Side-chain substitutions in an antibody Fv modelled against a Bacillus DUF952 protein

The target is a DUF952 domain-containing protein from Bacillus, or possibly one domain of it: MITKVIIKRNWEIAKVNGEINEASLKEEGFIHCSFLKQALKVAEKHFSHEEDVLLLTIDPSLIKAEIKYELASNGQEYPHVYGVIHIDAIVDVTSLRSR

The starting Fv, numbered sequentially along each chain, is: VH: EVQLVESGAEVKKPGASVKVSCKASGYNANRLTITWVRQAPGQGLEWMGWISFRNGETNYAQRLQGRVTMTTDTSTSTAYMELRSLRSDDTAVYYCARLIMFTGPGSTFWFDPWGQGTLVTVSS VL: DIQMTQSPSSLSASVGDRVTITCRASQSIDEQLNWYQQKPGKAPKLLISAYGILRSGVPSRFSGSGSGTDFTLTISSLQPDDFATYYCQQSLRFPATFGQGTKLEIK

Here is the predicted structure of the unmutated complex.
């Protein structure tokens, strides 16, 4: 399993559309994911001002797009998904912050 | 969301076998891994093993190896745990739960959700 | 196998109290530790998963901390609904092992 930190509004949109399709896919070529151990720091660093933040647990065997595990500047590898993530790949949803 | 419903309570004699069922519902029920945990009256939790619906792979607690068999029926989305050569100290509530497992750096797991539990009483 | 030892085995506290329950692993388990709550006659419920992640629907008065061998579950202001037995579980590797439980009684 891999994880994705996402704002609640974007998850609701993804459920309506049947897939996660973020701006990073067009801008960078991939969707940013994380390992579970990285998730809280990702939420703190990139989502600190968001009111409702979720953690998605994702089964990578259900992702059709290529997944690359690429080094970031902090020396850690992160999962990058080079395409959309269909909502059928989401196996658990939990709240990291709710206001 | 995943829901797990277990079979009803059982009363058995020493030396018999018991087979507890765990029916999964929800999207992707046939992709789950099911773990079994038992709890003797007034005691803590003991992990028994797990089975994958995907490929039938199992992992049994060494203490139970040779007495336990776990199987699945994908057509009914049902997992089974069979415990043989029952003894009085096998009297317990038997829980199934969904195993969520993370591989890679910082690998881990947890059990969520749980079935309601099946009481198995072994008495002469 | 990784042995888990909880303390205390039981405690009584009043509504509004801060409660701490400790769990010690026989070897380092990094941050791979889960906490479950079990009420009489019910299945365990996952409260806090590995890396101290609070599960959805669990009140924010619950928190988990620690790494290595020493871990703490904290209830910041005890409520009547918190009467239960609490179990830690190491989740570094199989076999999965649990603490013996801590029974929390409300005065």
């Amino acid at each position: 399993m891999i994880t994705k930190v996402i704002i609640k509004r974007n998850w609701e949109i993804a459920k309506v559309n049947g897939e996660i399709n973020e701006a990073s896919l067009k801008e960078e070529g991939f969707i940013h994911c994380s390992f579970l151990k990285q998730a809280l720091k990702v939420a703190e660093k990139h989502f600190s001002h968001e009111e409702d933040v979720l953690l998605l647990t994702i089964d990578p065997s259900l992702i059709k797009a290529e997944i690359k595990y690429e080094l970031a500047s902090n020396g850690q590898e992160y999962p990058h998904v080079y395409g959309v993530i269909h909502i059928d790949a989401i196996v658990d949803v939990t709240s990291l912050r709710s206001r | 969301e995943v829901q797990l419903v277990e079979s009803g309570a059982e009363v058995k004699k020493p030396g018999a076998s018991v087979k507890v069922s765990c029916k999964a519902s929800g999207y992707n029920a046939n992709r789950l891994t099911i773990t079994w945990v038992r709890q003797a009256p007034g005691q803590g939790l003991e992990w028994m093993g797990w089975i994958s619906f995907r490929n039938g792979e199992t992992n049994y607690a060494q203490r139970l190896q040779g007495r336990v068999t776990m199987t699945t029926d994908t057509s009914t989305s049902t997992a089974y745990m069979e415990l043989r050569s029952l003894r009085s100290d096998d009297t317990a509530v038997y829980y199934c739960a969904r195993l969520i497992m993370f591989t890679g750096p910082g690998s881990t797991f947890w059990f969520d959700p749980w079935g309601q539990g099946t009481l198995v009483t072994v008495s002469s | 196998d990784i042995q888990m030892t909880q303390s205390p085995s039981s405690l009584s506290a009043s509504v509004g109290d801060r409660v701490t329950i400790t769990c010690r692993a026989s070897q380092s388990i990094d941050e791979q530790l889960n906490w479950y709550q079990q009420k009489p006659g019910k299945a365990p419920k996952l409260l806090i998963s590995a890396y101290g992640i609070l599960r959805s629907g669990v009140p924010s008065r619950f928190s988990g901390s620690g790494s290595g061998t020493d871990f703490t579950l904290t209830i910041s202001s005890l409520q009547p609904d918190d009467f239960a037995t609490y179990y830690c579980q190491q989740s570094l590797r199989f076999p999965a092992t649990f603490g013996q439980g801590t029974k929390l009684e409300i005065k």

All structures and effects on binding are computed rather than measured, and may be mistaken.

1. The first mutant has leucine in place of heavy-chain Pro105, a CDR-H3 residue lying against the target's Phe35. It ranks level with the starting design, which remains the running best. Leucine keeps that contact and reaches target Gln38, but gains elsewhere come with losses at light-chain Ser56, and the changes may cancel.

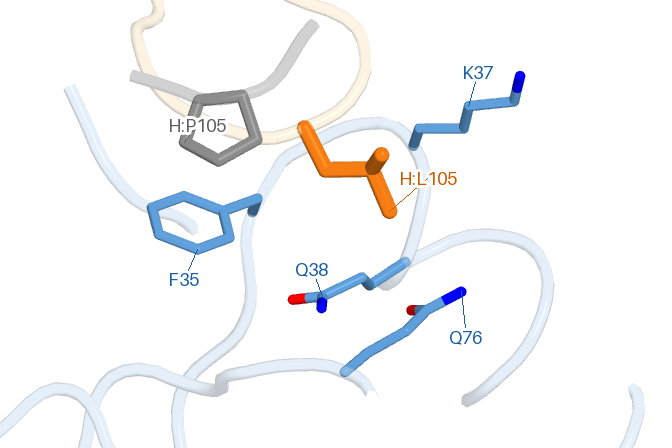
Leucine in place of heavy-chain Pro105 near target Phe35, Lys37, Gln38 and Gln76, with the old side chain gray, the new one orange and target residues blue. Dashes in these pictures mark polar contacts in a single prediction; a bond that most other predictions lack is treated as absent in the text.

2. Asparagine is put in place of light-chain Leu54, which only grazes target Thr94 and Ser95 from CDR-L2. The ranking is essentially unchanged. Asparagine is just as peripheral, so polarity probably matters little here.

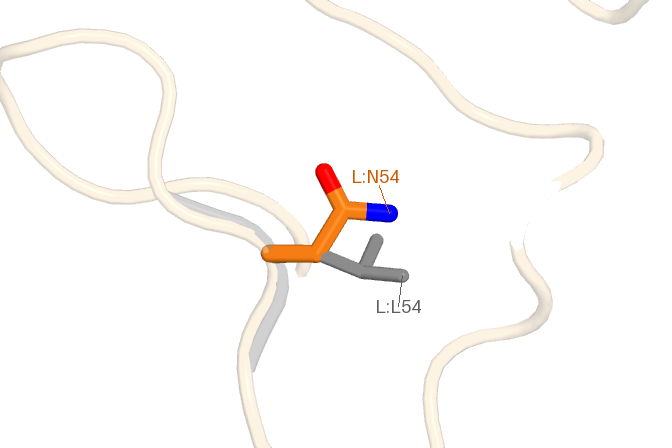
Asparagine in place of light-chain Leu54, with no target residue near enough to draw.

3. This mutant carries aspartate in place of light-chain Tyr51, whose ring rests on the target's helical Leu36 and Lys37. It ranks lower, and the model cannot place the complex reliably. Although an acid might complement lysine, aspartate is plausibly too short to cover the surface that tyrosine did.

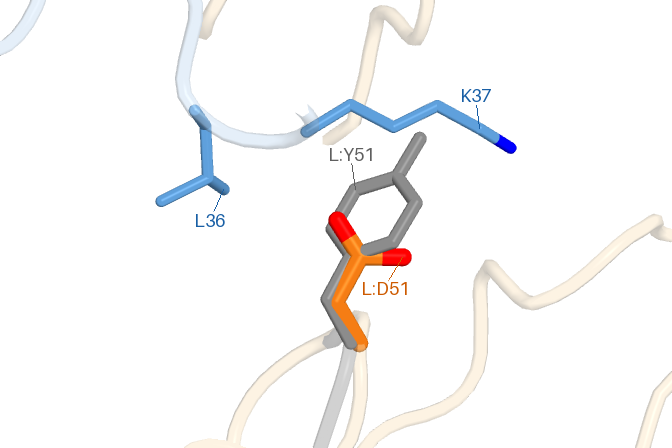
Aspartate in place of light-chain Tyr51, with target Leu36 and Lys37.

4. Aspartate is next tried in place of heavy-chain Phe102, which sits against target Met1, Leu36 and Thr57. The mutant ranks far lower and yields no dependable binding geometry. A small charged group is probably a poor replacement for a ring on this largely nonpolar patch.

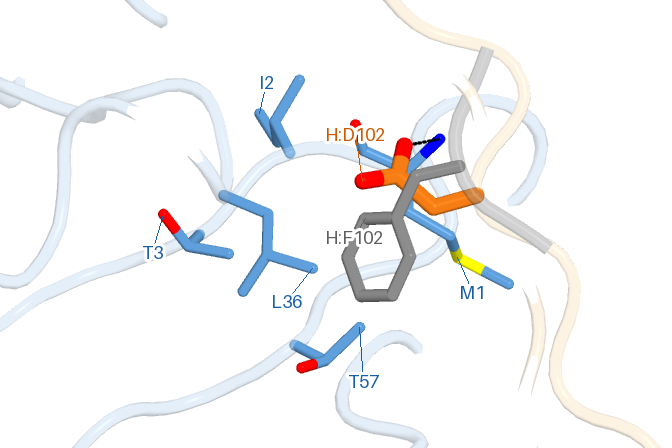
Aspartate in place of heavy-chain Phe102, with target Met1, Ile2, Thr3, Leu36 and Thr57.

5. In CDR-H2, tyrosine stands in place of heavy-chain Arg54, the salt-bridge partner of target Asp59. The rank hardly moves. Tyrosine finds no lasting contact, which suggests that this ion pair is dispensable.

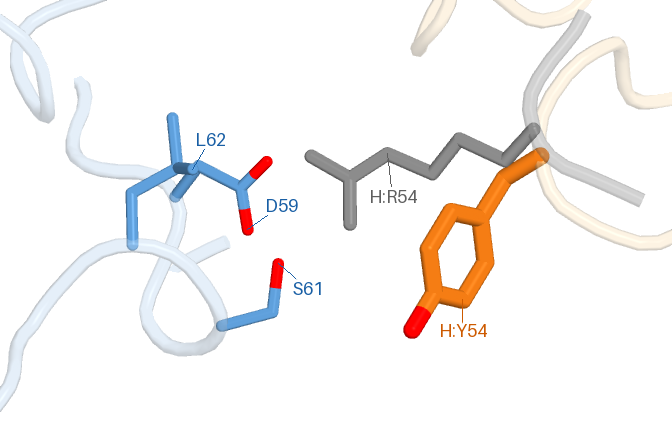
Tyrosine in place of heavy-chain Arg54, with target Asp59, Ser61 and Leu62.

6. With glutamine in place of heavy-chain Thr103, which brushes target Met1, the mutant ranks alongside the running best. Glutamine touches Met1 just as lightly, so the side chain seems to contribute little, and a new backbone hydrogen bond between heavy-chain Met101 and target Met1 brings no evident benefit.

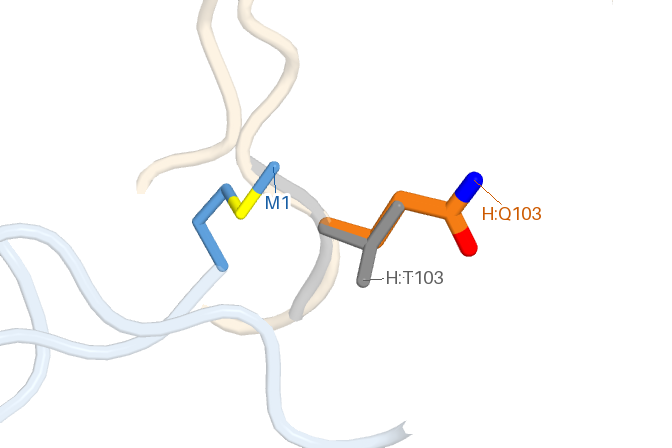
Glutamine in place of heavy-chain Thr103, with target Met1.

7. Tryptophan is introduced in place of heavy-chain Thr108, at the fringe of target Leu36. No clear change in rank follows. The indole packs against Leu36, but light-chain Ile53 loses that residue and other CDR-L2 contacts shift, so the bulk may merely redistribute the packing.

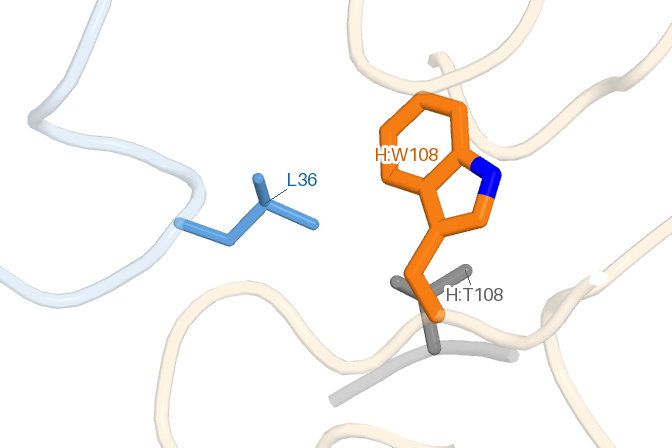
Tryptophan in place of heavy-chain Thr108, with target Leu36.

8. Here serine is in place of heavy-chain Asp112, whose negative charge lies close to that of target Asp92. The mutant ranks about the same. Serine removes the like-charge pairing without making a stable contact, and heavy-chain Arg98 and light-chain Ser56 lose hydrogen bonds to the target backbone, perhaps offsetting any relief.

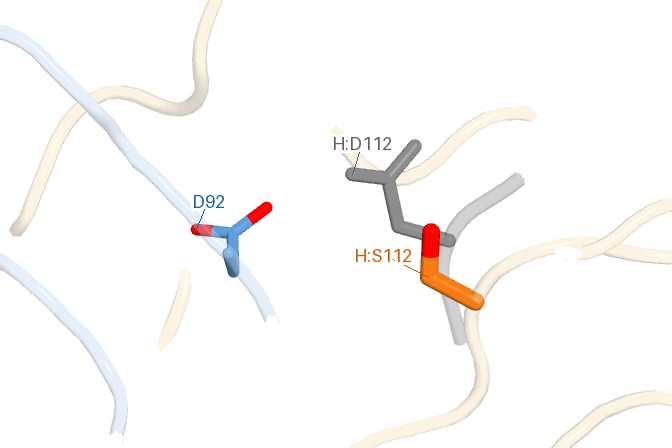
Serine in place of heavy-chain Asp112, with target Asp92.

9. The substitution is methionine in place of heavy-chain Phe109, which has no persistent contact with the target. The ranking holds steady. Methionine also stays clear of the target, a likely reason for the indifference.

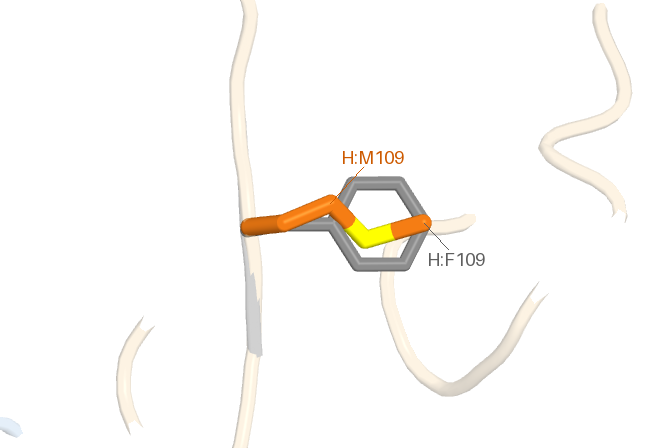
Methionine in place of heavy-chain Phe109, with no target residue within drawing range.

10. Isoleucine is tried in place of heavy-chain Thr108, again at the edge of target Leu36. This mutant ranks neither higher nor lower. Like tryptophan, isoleucine packs against Leu36, suggesting that extra hydrophobic contact from this position adds little.

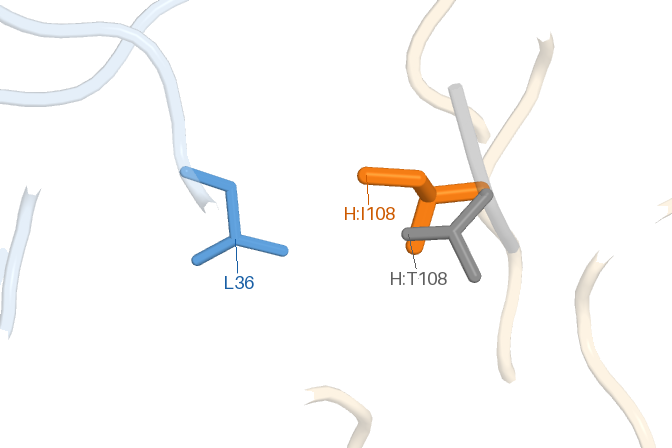
Isoleucine in place of heavy-chain Thr108, with target Leu36.

11. The next mutant has phenylalanine in place of heavy-chain Arg98, which hydrogen-bonds to the backbone of target Val91. Its rank is comparable to that of the running best, still the starting design. The ring makes no stable target contact, so the bond appears expendable, or is balanced by a backbone bond gained between heavy-chain Met101 and target Met1.

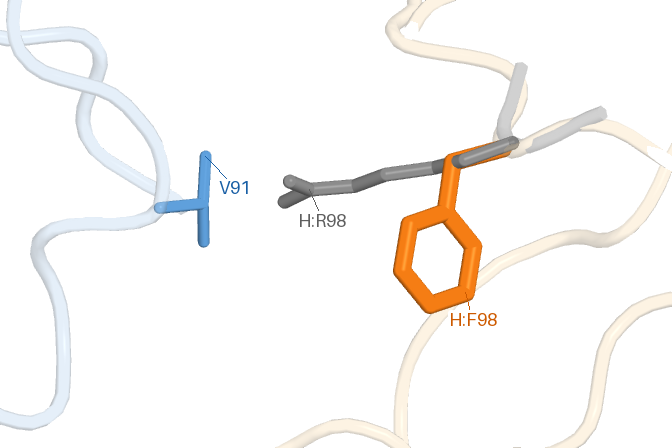
Phenylalanine in place of heavy-chain Arg98, with target Val91.

12. Lysine is put in place of heavy-chain Met101, a residue in glancing contact with target Met1. The mutant ranks higher and becomes the running best. Lysine touches Met1 no more closely, and light-chain Arg55 loses its packing against target Thr94, so the contacts do not explain the gain.

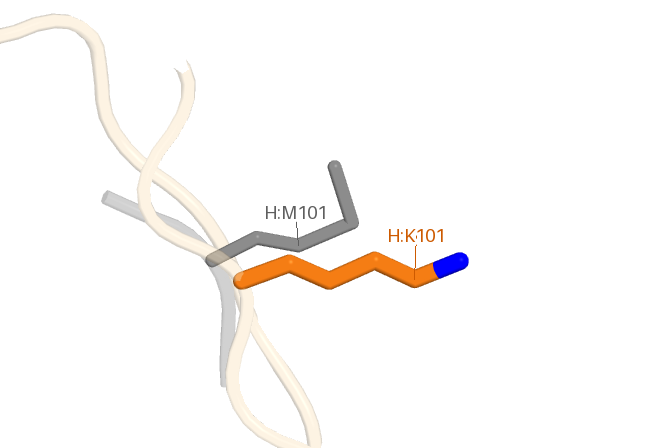
Lysine in place of heavy-chain Met101, with no target residue close enough to show.

13. With heavy-chain Lys101 carried forward, glutamate is tested in place of light-chain Tyr51, which covers target Leu36 and Lys37. The rank stays much the same, and tyrosine is kept. Glutamate still packs against both residues, probably because it reaches further than aspartate. Neither a ring nor a neutral side chain seems obligatory.

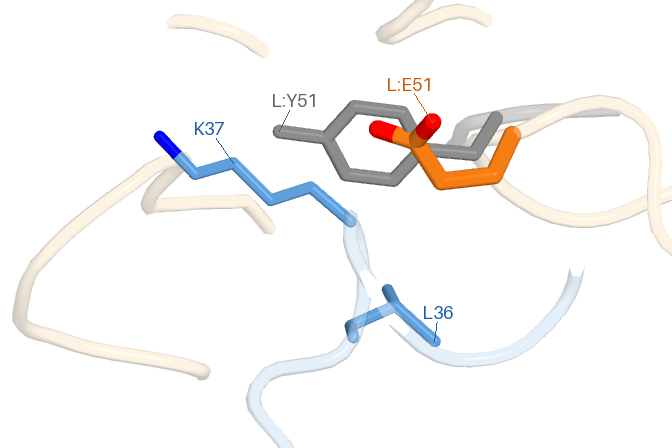
Glutamate in place of light-chain Tyr51, with target Leu36 and Lys37.

14. Valine is then put in place of light-chain Tyr51, over the same target Leu36 and Lys37. This mutant falls far below the running best. Valine makes no sustained contact, while light-chain Ile53 loses target Leu36 and light-chain Ser56 loses a hydrogen bond to target Thr94. Hydrophobicity apparently cannot make up for lack of reach.

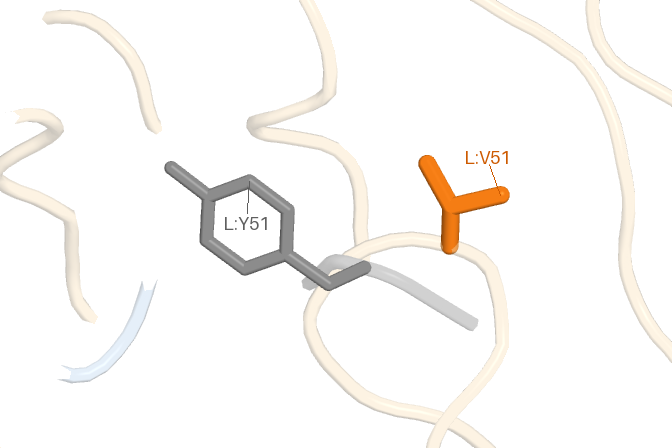
Valine in place of light-chain Tyr51, with the old binder laid onto the new pose and no target residue near enough to draw.

15. This mutant has tyrosine in place of heavy-chain Phe102, the ring against target Met1, Leu36 and Thr57. It ranks higher and takes over as the running best. Tyrosine keeps that packing, extends it to target Ile2 and Thr3, and hydrogen-bonds to the backbone of Met1 and Leu36. Heavy-chain Thr103 gains a backbone bond to Met1, and heavy-chain Trp110 shifts its contact from target Leu36 to Asp92. The likely advantage is a polar group added without giving up the ring.

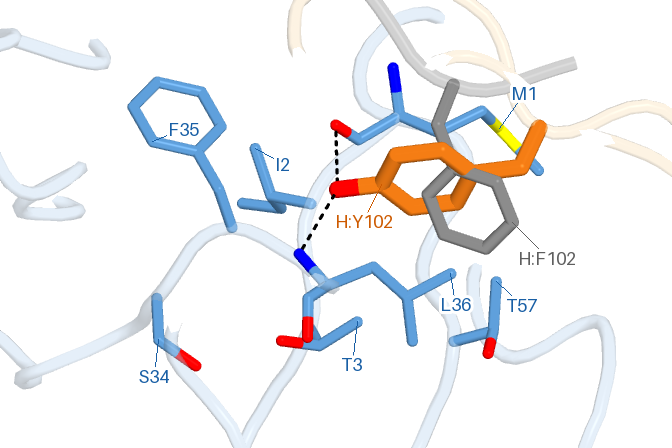
Tyrosine in place of heavy-chain Phe102, with target Met1, Ile2, Thr3, Ser34, Phe35, Leu36 and Thr57.

16. Aspartate is tried again in place of light-chain Tyr51, which lies on target Leu36 and Lys37, now alongside heavy-chain Lys101 and Tyr102. The mutant ranks far lower. Aspartate only skims target Leu36, Lys37 and Leu40, and CDR-H3 contacts rearrange, with heavy-chain Ile100 leaving target Asp92. As with valine, insufficient length is the probable cause.

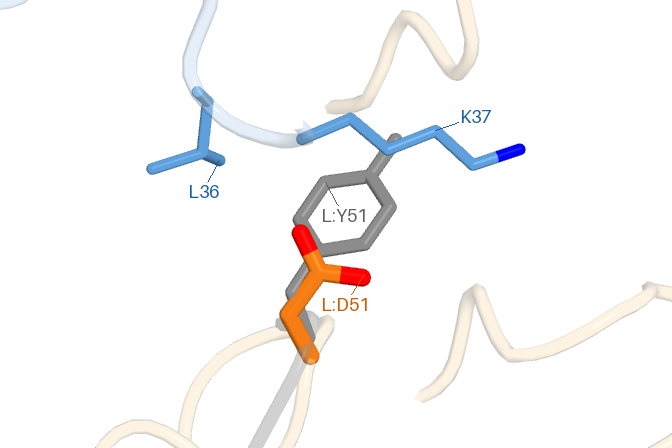
Aspartate in place of light-chain Tyr51, shown beside target Leu36 and Lys37.

17. Phenylalanine is introduced in place of heavy-chain Trp110, which rests against target Asp92. The mutant ranks far higher and becomes the running best. The smaller ring scarcely reaches Asp92, which now forms a salt bridge with heavy-chain Arg98, while heavy-chain Arg31 pairs with target Asp59 and hydrogen-bonds to target Ser61. Heavy-chain Tyr102 loses its backbone bonds and its contact with target Ile2. Reduced bulk may let the Fv settle where its arginines meet the target's acids.

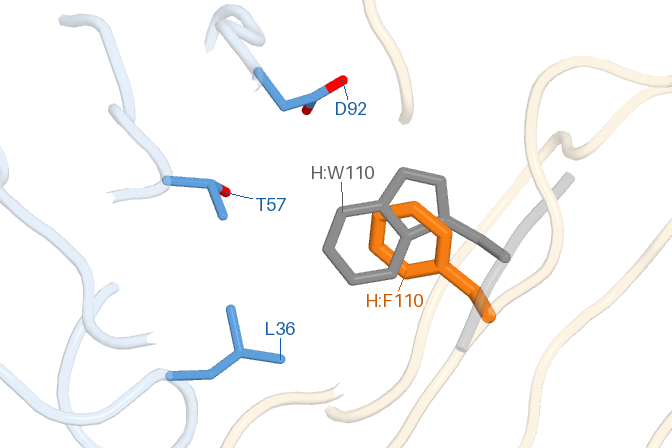
Phenylalanine in place of heavy-chain Trp110, with target Leu36, Thr57 and Asp92.

The best design overall combines heavy-chain Lys101, Tyr102 and Phe110. It ranks far higher than the start, and its interface is predicted with confidence. Its sequence is: VH: EVQLVESGAEVKKPGASVKVSCKASGYNANRLTITWVRQAPGQGLEWMGWISFRNGETNYAQRLQGRVTMTTDTSTSTAYMELRSLRSDDTAVYYCARLIKYTGPGSTFFFDPWGQGTLVTVSS VL: DIQMTQSPSSLSASVGDRVTITCRASQSIDEQLNWYQQKPGKAPKLLISAYGILRSGVPSRFSGSGSGTDFTLTISSLQPDDFATYYCQQSLRFPATFGQGTKLEIK

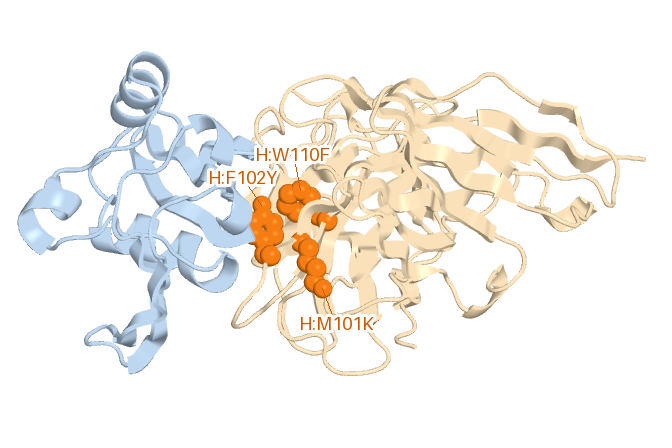
The whole final complex, with the target pale blue, the binder pale orange and the side chains that differ from the start as orange spheres.

Against this target, the predictions favor an interface carried by heavy-chain position 102 and light-chain position 51. The former suits an aromatic ring over target Met1, Thr3, Leu36 and Thr57, preferably tyrosine, which hydrogen-bonds to Thr57 in the final model. The latter needs a side chain long enough to lie along target Leu36 and Lys37, such as tyrosine or glutamate. The predictions also prefer phenylalanine to tryptophan at heavy-chain 110 and, for unexplained reasons, lysine to methionine at heavy-chain 101.

Around these positions, heavy-chain Arg31 meets target Asp59, heavy-chain Arg98 and light-chain Arg55 meet target Asp92, and light-chain Ser56 hydrogen-bonds to target Thr94 and Ser95. Their individual worth is uncertain, since only Arg98 is substituted, with little effect on the starting design. Larger hydrophobic residues at heavy-chain 105 or 108 bring no predicted benefit. The substitutions to avoid are aspartate at heavy-chain 102 and short side chains, whether aspartate or valine, at light-chain 51.